The target is a DUF1797 domain-containing protein from Neobacillus.

Target sequence: MSLAYTQILFETMRYFNHTEIYSTFKEEDQTPILSVCFKNNQYEITYHKTQNIELYDKLESVLTIIHGL

Starting antibody Fv (each chain numbered sequentially; H: marks heavy, L: light, and unprefixed residues are the target's): VH: QVQLQESGPGLVKPSETLSLTCAVSGYSIEYLAALGWIRQPPGKGLEWIGSIYPLEHTAYNPSLKSRVTISVDTSKNQFSLKLSSVTAADTAVYYCAGFNFAEERGFNWGQGTLVTVSS VL: QSVLTQPPSVSAAPGQKVTISCSGSSSNIGSYYVSWYQQLPGTAPKLLIYDNNKRASGIPDRFSGSKSGTSATLGITGLQTGDEADYYCGTGDGSKHYVFGGGTKLEIK

Computed backbone of the complex, before any changes:
């Protein structure tokens, strides 16, 4: 998934406030790393291995995390 | 600029499926935030039918949801509407529309196509 | 009955001004950006206003939009006969739906 498409996806999640729109980011071997959705006016990142949840207000914060994978 | 054009049969028999295609030009549909269908019965107001969002997430008007399918063909830069089990009440001008965050965040509309449901 | 309520019609003379209201709820106008669309007779709707108060490209500054609470307003000044059209507000509703107002016919006398 390109960075430009990822940004459009995250902006769509925020603009329409759609909790049903989410994306799962994976390793090359298809192992899930994390999922992103938008709810309660925040981006929610769920880490698959630990089930830890992180909350972010800003799109840029989430893009930075995804870019660092 | 994004340009949209509806195509499909203008006449559909009752109980059959209305099927329309929207061709998008000037922009890749992969980068549109929403791809929507809206209809307008003659002399009446606008009714949102449904939208498809990135990763093919769909949302449909609750009054139509059981009969509506919206899908995307990115290789053709097109998206489509199927409305099943039509009646005369489904006679309307059907518009496709696109929504882009990189530009003006509202629907850009196609020209519309009249679909008449009649025996 | 539309989810978003607009007056069915408004009228004014050339050169005057009008406002067109759009009344909704916390699940739509209260939660989402409002857009306004102009539909000239026999044509497709065209985006006038997006993000509550921003004009689309090519729209003159005599068109304006605003939002307060669960209501939105379209303002048109310096009315011209070419402004005679139907005007619709639109916005998100709930978690992923979209809704339009019932439309307002602007008549120029």
């Amino acid at each position: 998934m390109s960075l430009a498409y990822t940004q459009i996806l995250f902006e769509t999640m925020r603009y329409f406030n759609h909790t049903e729109i989410y994306s799962t980011f994976k390793e090359e071997d298809q192992t899930p790393i994390l999922s992103v959705c938008f709810k309660n006016n925040q981006y929610e990142i769920t880490y698959h291995k630990t089930q830890n949840i992180e909350l972010y207000d800003k799109l840029e914060s989430v893009l930075t995390i995804i870019h660092g994978l | 600029q994004v340009q949209l054009q509806e195509s499909g049969p203008g006449l559909v028999k009752p109980s059959e499926t209305l099927s329309l295609t929207c061709a998008v030009s000037g922009y890749s549909i992969e980068y549109l935030a929403a791809l929507g269908w809206i209809r307008q019965p003659p002399g009446k107001g606008l009714e949102w039918i449904g939208s498809i969002y990135p990763l093919e997430h769909t949302a449909y008007n609750p009054s139509l949801k059981s009969r509506v399918t919206i899908s995307v063909d990115t290789s053709k830069n097109q998206f489509s509407l199927k409305l099943s089990s039509v009646t005369a009440a489904d006679t309307a001008v059907y518009y496709c529309a696109g929504f882009n965050f990189a530009e003006e965040r509202g629907f850009n509309w196609g020209q519309g196509t009249l679909v008449t449901v009649s025996s | 009955q539309s989810v978003l309520t607009q007056p069915p019609s408004v009228s004014a003379a050339p050169g005057q001004k009008v406002t067109i209201s759009c009344s909704g709820s916390s699940s739509n106008i209260g939660s989402y950006y409002v857009s306004w669309y102009q539909q000239l007779p026999g044509t497709a709707p065209k985006l006038l206003i997006y993000d509550n108060n921003k004009r689309a490209s090519g729209i003159p500054d005599r068109f304006s939009g605003s939002k307060s609470g669960t209501s939105a307003t379209l303002g048109i000044t310096g009315l011209q006969t070419g402004d005679e059209a139907d005007y619709y507000c639109g916005t998100g509703d709930g978690s992923k739906h979209y809704v339009f107002g019932g439309g307002t016919k602007l008549e120029i006398k």

All structures and binding outcomes here are predictions, with no measurements behind them.

## Step 1: H:32 and H:33

Q: What do H:L32V and H:A33V do in CDR-H1?

A: They are predicted to impair binding, so the starting design remains the baseline. Both original residues graze I8, and H:A33 also grazes T12. The variant cannot be placed reliably on the target, so its contacts offer no explanation.

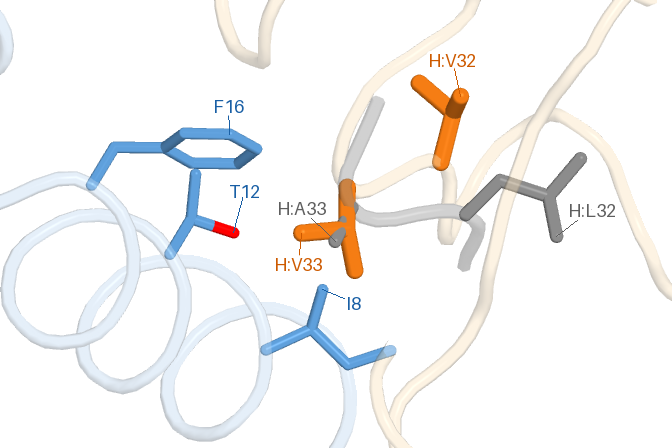
H:L32V and H:A33V near I8, T12 and F16, with old side chains gray, new ones orange and target residues blue. The close-ups each come from a single predicted structure, whose polar contacts are dashed; some don't hold up in repeat predictions, and the text doesn't count them.

## Step 2: H:55 and L:92

Q: How does H:L55Q in CDR-H2 fare alongside L:G92D in CDR-L3?

A: Predicted affinity rises sharply, and both replacements enter the baseline. H:Q55 keeps leucine's contact and backbone hydrogen bond with Y5, but trades packing against L9 and S23 for a hydrogen bond to S23. Where glycine made no lasting contact, L:D92 meets F16 and hydrogen-bonds to H18, while L:Y32 shifts from F16 to H18. Both new side chains find polar partners, and either could account for the gain.

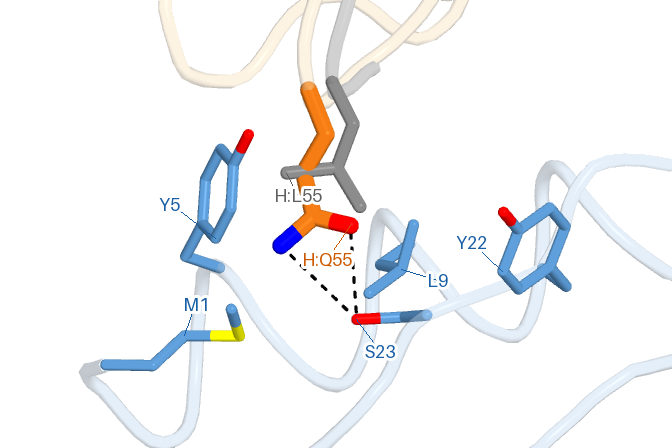
H:L55Q with Y5, L9 and S23.

## Step 3: H:54, H:57 and H:59

Q: What follows from H:P54V, H:H57Y and H:A59Y in CDR-H2?

A: Predicted binding is greatly improved, and all three are carried forward. H:V54 retains proline's contacts with L9 and T12 and adds Y5, including a backbone hydrogen bond. H:Y57 keeps histidine's contact with I21 and bond to the Y22 backbone, and also reaches H18. Alanine only brushed T19, whereas H:Y59 lies against H18 and E20 and hydrogen-bonds to both. Elsewhere, L:D51 gains a bond to Y15. Fuller coverage of the helix and neighboring loop probably helps, though the individual contributions are not separated.

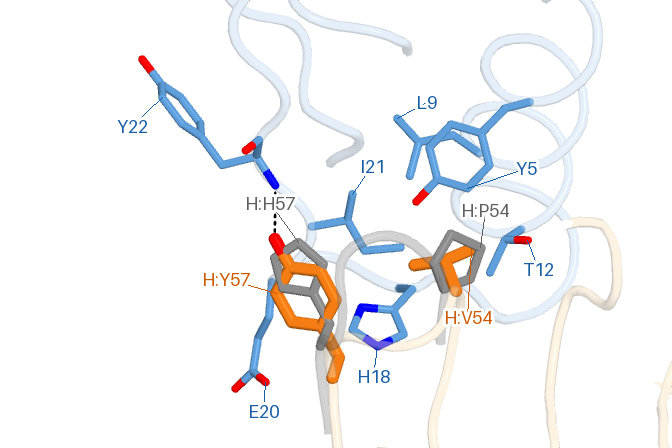
H:P54V and H:H57Y with Y5, L9, T12, H18, I21 and Y22.

## Step 4: L:51

Q: What is the effect of L:D51P in CDR-L2?

A: It is predicted to destabilize the complex and is dropped. Aspartate hydrogen-bonds to Y15, while proline has no polar side chain and makes no sustained contact. L:Y32 and L:Y33 gain interactions with Y15, but these apparently do not make up for the lost bond.

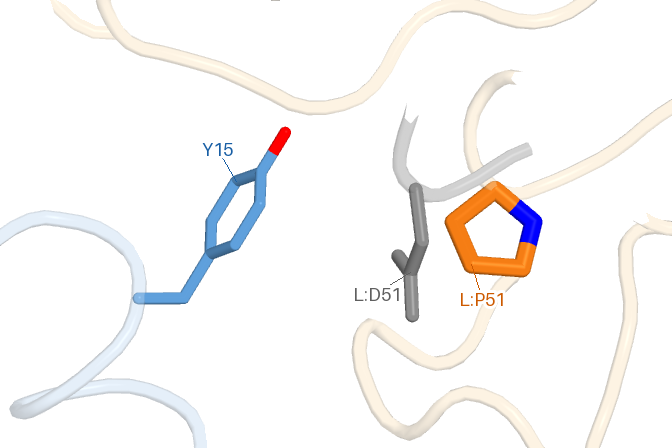
L:D51P beside Y15.

## Step 5: H:57

Q: How does H:Y57V compare with the baseline?

A: It is inferior by the score, so tyrosine stays. Valine still touches I21 but loses H18 and the bond to the Y22 backbone. H:Y53 and H:Y59 also lose contact with H18. A short, branched side chain may cover too little of this stretch.

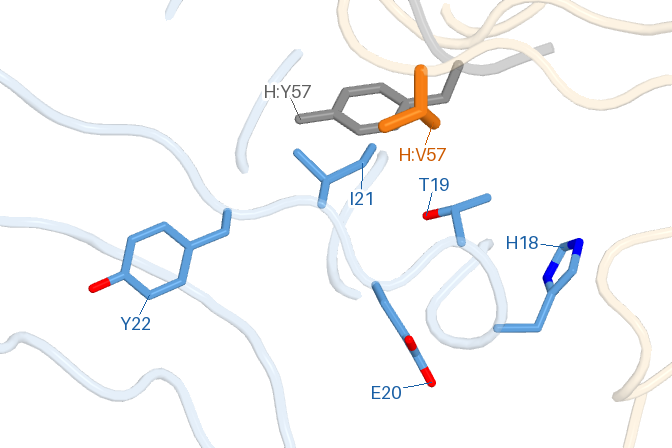
H:Y57V with H18, I21 and Y22.

## Step 6: L:97

Q: What happens with L:H97T in CDR-L3?

A: Predicted binding is improved, and threonine joins the baseline. Histidine had no persistent contact, and threonine only skims H18, so direct contacts explain little. The heavy chain does shift: H:A34 regains F16, H:Y53 exchanges H18 for T19 and I21, and H:Y57 lets go of H18 and Y22. The smaller residue may let the loops settle more favorably.

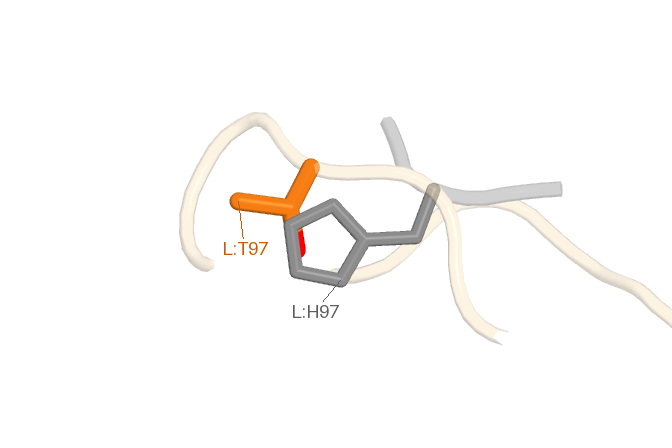
L:H97T, with no target residue near enough to be drawn.

## Step 7: H:53, H:59 and L:32

Q: What comes of combining H:Y53M, H:Y59T and L:Y32N?

A: Predicted affinity falls steeply, and none is kept. In CDR-H2, H:M53 touches the same T12, F16, T19 and I21 as tyrosine. H:Y59, which in this baseline rests against T19 and bonds to its backbone, loses that bond as threonine. In CDR-L1, L:N32 swaps packing against H18 for hydrogen bonds to N17 and H18. The L:D51 bond to Y15 also disappears. The new polar contacts may be poor compensation for the broad aromatic surfaces, but no single replacement can be blamed.

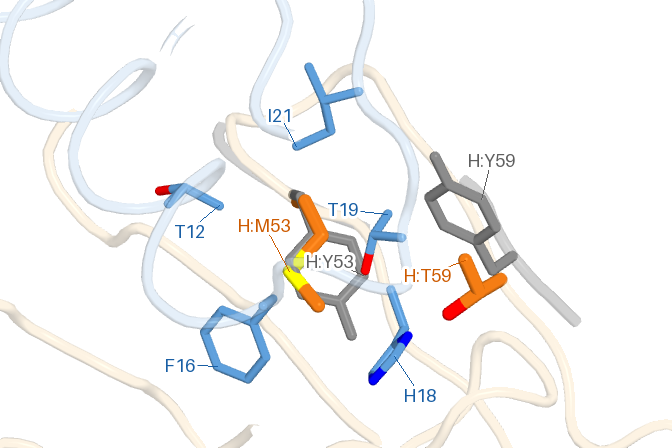
H:Y53M and H:Y59T with T12, F16, T19 and I21.

## Step 8: H:57

Q: Where does H:Y57N leave the design?

A: Predicted binding is reduced, and the baseline holds. Both residues touch I21, so the contacts do not explain the difference. As with valine, the smaller side chain may simply offer less surface than tyrosine.

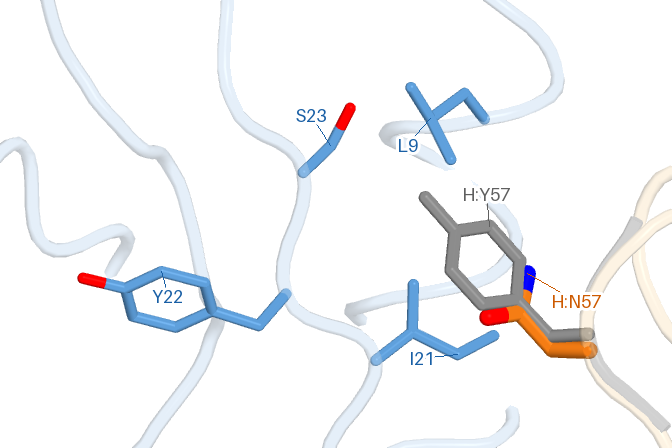
H:Y57N with L9, I21, Y22 and S23.

## Step 9: H:57 and H:101

Q: What results from pairing H:Y57H with H:F101L in CDR-H3?

A: The pair is predicted to impair binding and is set aside. Histidine still meets I21, and leucine keeps phenylalanine's partners, E11, T12, Y15 and F16. Both side chains shrink, which could loosen the fit, but the contacts do not show which matters.

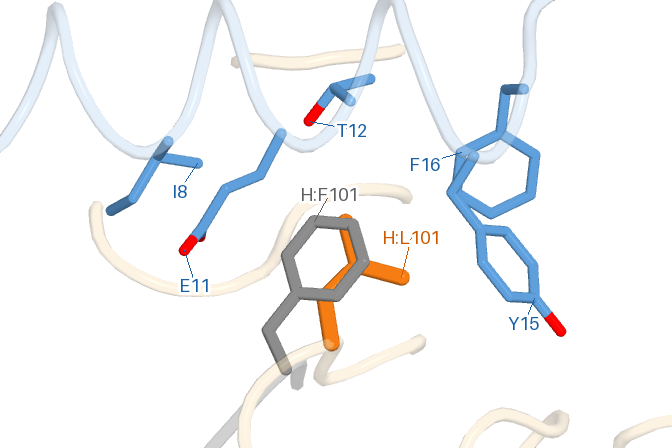
H:F101L with E11, T12, Y15 and F16.

## Step 10: L:32 and L:33

Q: What do L:Y32T and L:Y33D do in CDR-L1?

A: Predicted affinity falls, so neither is adopted. L:Y32 rests against H18, which threonine no longer reliably reaches. L:Y33 lies against Y15, which aspartate only grazes. Each replacement removes an aromatic ring from a neighboring target ring, so either could be responsible.

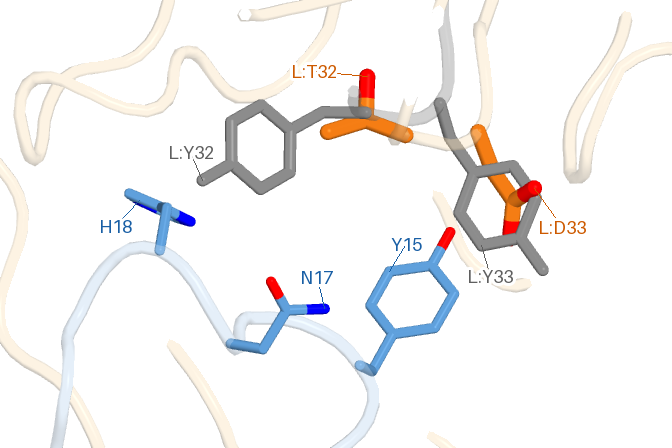
L:Y32T and L:Y33D with Y15, N17 and H18.

## Step 11: L:33

Q: How does L:Y33D fare alone?

A: Predicted binding is essentially unchanged, and the baseline keeps tyrosine. Aspartate gives up the contact with Y15, which therefore seems dispensable. This points to L:Y32T as the likely cause of the previous loss, although the two replacements could interact.

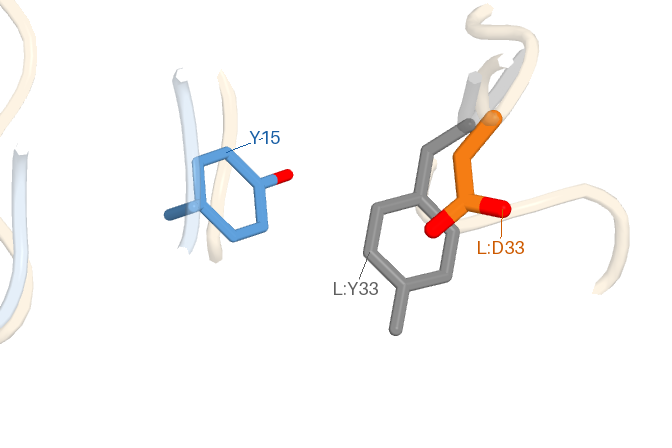
L:Y33D beside Y15.

## Step 12: H:31, H:53 and H:101

Q: What is the outcome of H:Y31D, H:Y53W and H:F101K, one in each heavy-chain CDR?

A: They are predicted to destabilize the complex severely and are discarded. In the baseline, H:Y31 covers A4 and I8, H:Y53 sits among T12, F16, T19 and I21, and H:F101 spans E11, T12, Y15 and F16. No dependable binding arrangement emerges for the variant. Charges on largely nonpolar surface and crowding by tryptophan are both plausible causes.

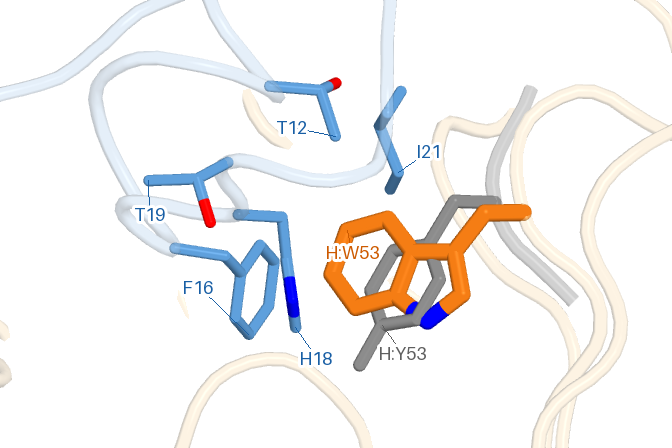
H:Y53W with T12, F16, T19 and I21.

## Step 13: L:92

Q: What difference does L:D92E make?

A: It is about level by the score, so aspartate remains. Glutamate keeps the charge and still lies against H18, but loses the hydrogen bond. That particular bond seems unnecessary as long as a similar side chain fills the space.

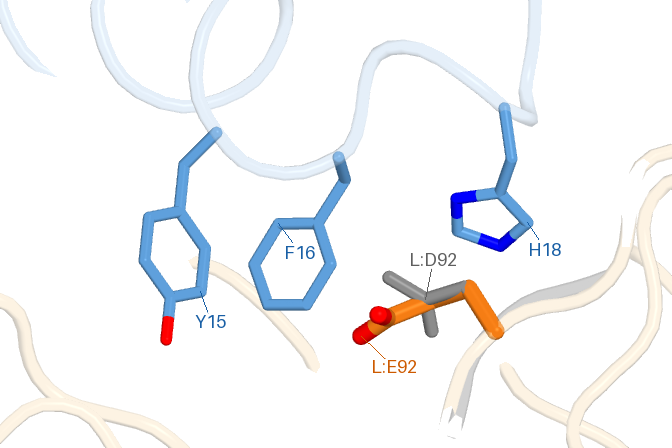
L:D92E with Y15, F16 and H18.

## Step 14: H:54 and H:101

Q: How does H:V54L fare together with H:F101L?

A: Predicted binding is greatly reduced, and the baseline stands. H:L54 keeps I8, L9 and T12 but loses Y5, as does H:E56, which had hydrogen-bonded to it. H:L101 again retains phenylalanine's partners. The drop exceeds that of step 9, which shared H:F101L, hinting that the longer side chain at H:54 disturbs the fit around Y5. Neither replacement is tested alone, however.

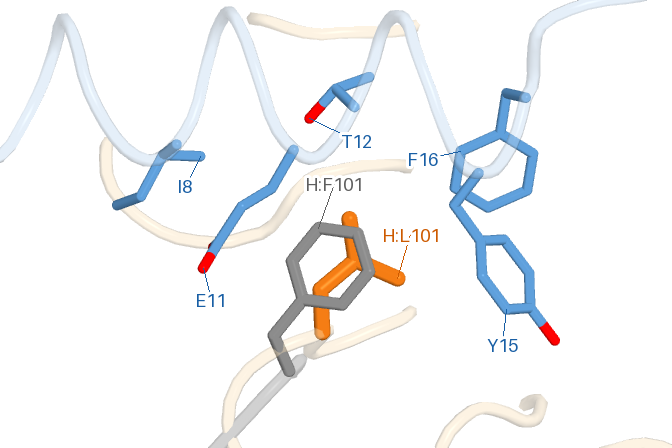
H:F101L with I8, E11, T12, Y15 and F16.

## Step 15: L:51 and L:93

Q: What follows from L:D51G and L:D93S?

A: Predicted affinity falls, and both are left out. Glycine loses the hydrogen bond to Y15, while serine in CDR-L3 brushes H18 much as aspartate does. Proline at L:51 also removed this bond and fared worse, making its loss the likelier cause, though L:D93S may contribute.

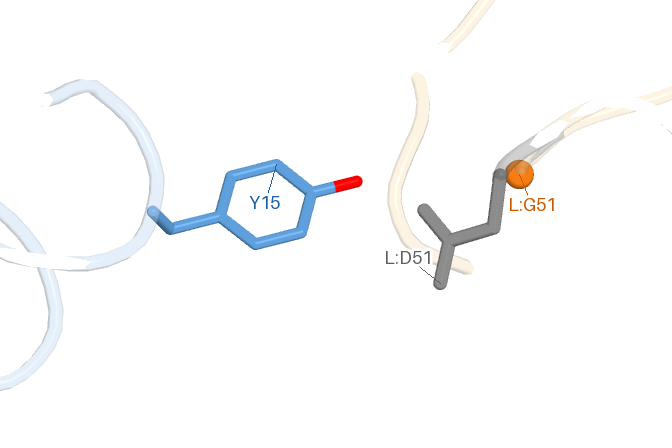
L:D51G beside Y15.

## The resulting design

The best design is the baseline from step 6, carrying H:P54V, H:L55Q, H:H57Y, H:A59Y, L:G92D and L:H97T. Its predicted binding is far better than the starting design's, and its interface is modelled with confidence.

Final sequences: VH: QVQLQESGPGLVKPSETLSLTCAVSGYSIEYLAALGWIRQPPGKGLEWIGSIYVQEYTYYNPSLKSRVTISVDTSKNQFSLKLSSVTAADTAVYYCAGFNFAEERGFNWGQGTLVTVSS VL: QSVLTQPPSVSAAPGQKVTISCSGSSSNIGSYYVSWYQQLPGTAPKLLIYDNNKRASGIPDRFSGSKSGTSATLGITGLQTGDEADYYCGTDDGSKTYVFGGGTKLEIK

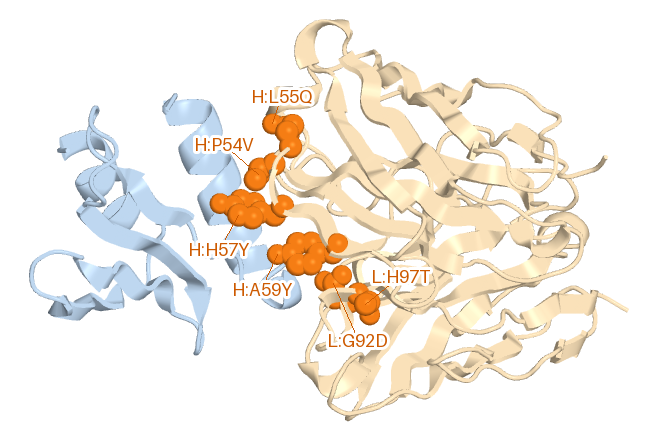
The final complex, with the target pale blue, the binder pale orange and side chains that differ from the start as orange spheres.

## What this target wants

The predictions favor aromatic and nonpolar coverage of the helical face from A4 to Y15, continuing onto F16. H:Y31 covers A4 and I8, compact H:V54 fits among Y5, I8, L9 and T12, and H:F99 and H:F101 meet Y15 and F16. H:Y53 bridges from T12 and F16 to T19 and I21. Support for these choices comes from contacts and combined replacements, so their individual weights are uncertain.

Along H18 to I21, tyrosines are favored, most clearly at H:57 against I21, and probably at L:32 against H18 and H:59 against T19. Polar partners complete the site: L:D51 for Y15, H:E56 for Y5, L:K96 in a salt bridge with E20, and either acidic residue at L:92 beside H18. Threonine is preferred over histidine at L:97, while L:33 tolerates aspartate.

The predictions argue against shrinking H:Y57 or removing the L:D51 bond to Y15. More tentatively, they disfavor valines at H:32 and H:33, lengthening H:V54, replacing H:Y53 or H:F101, and putting charges against the nonpolar helical face.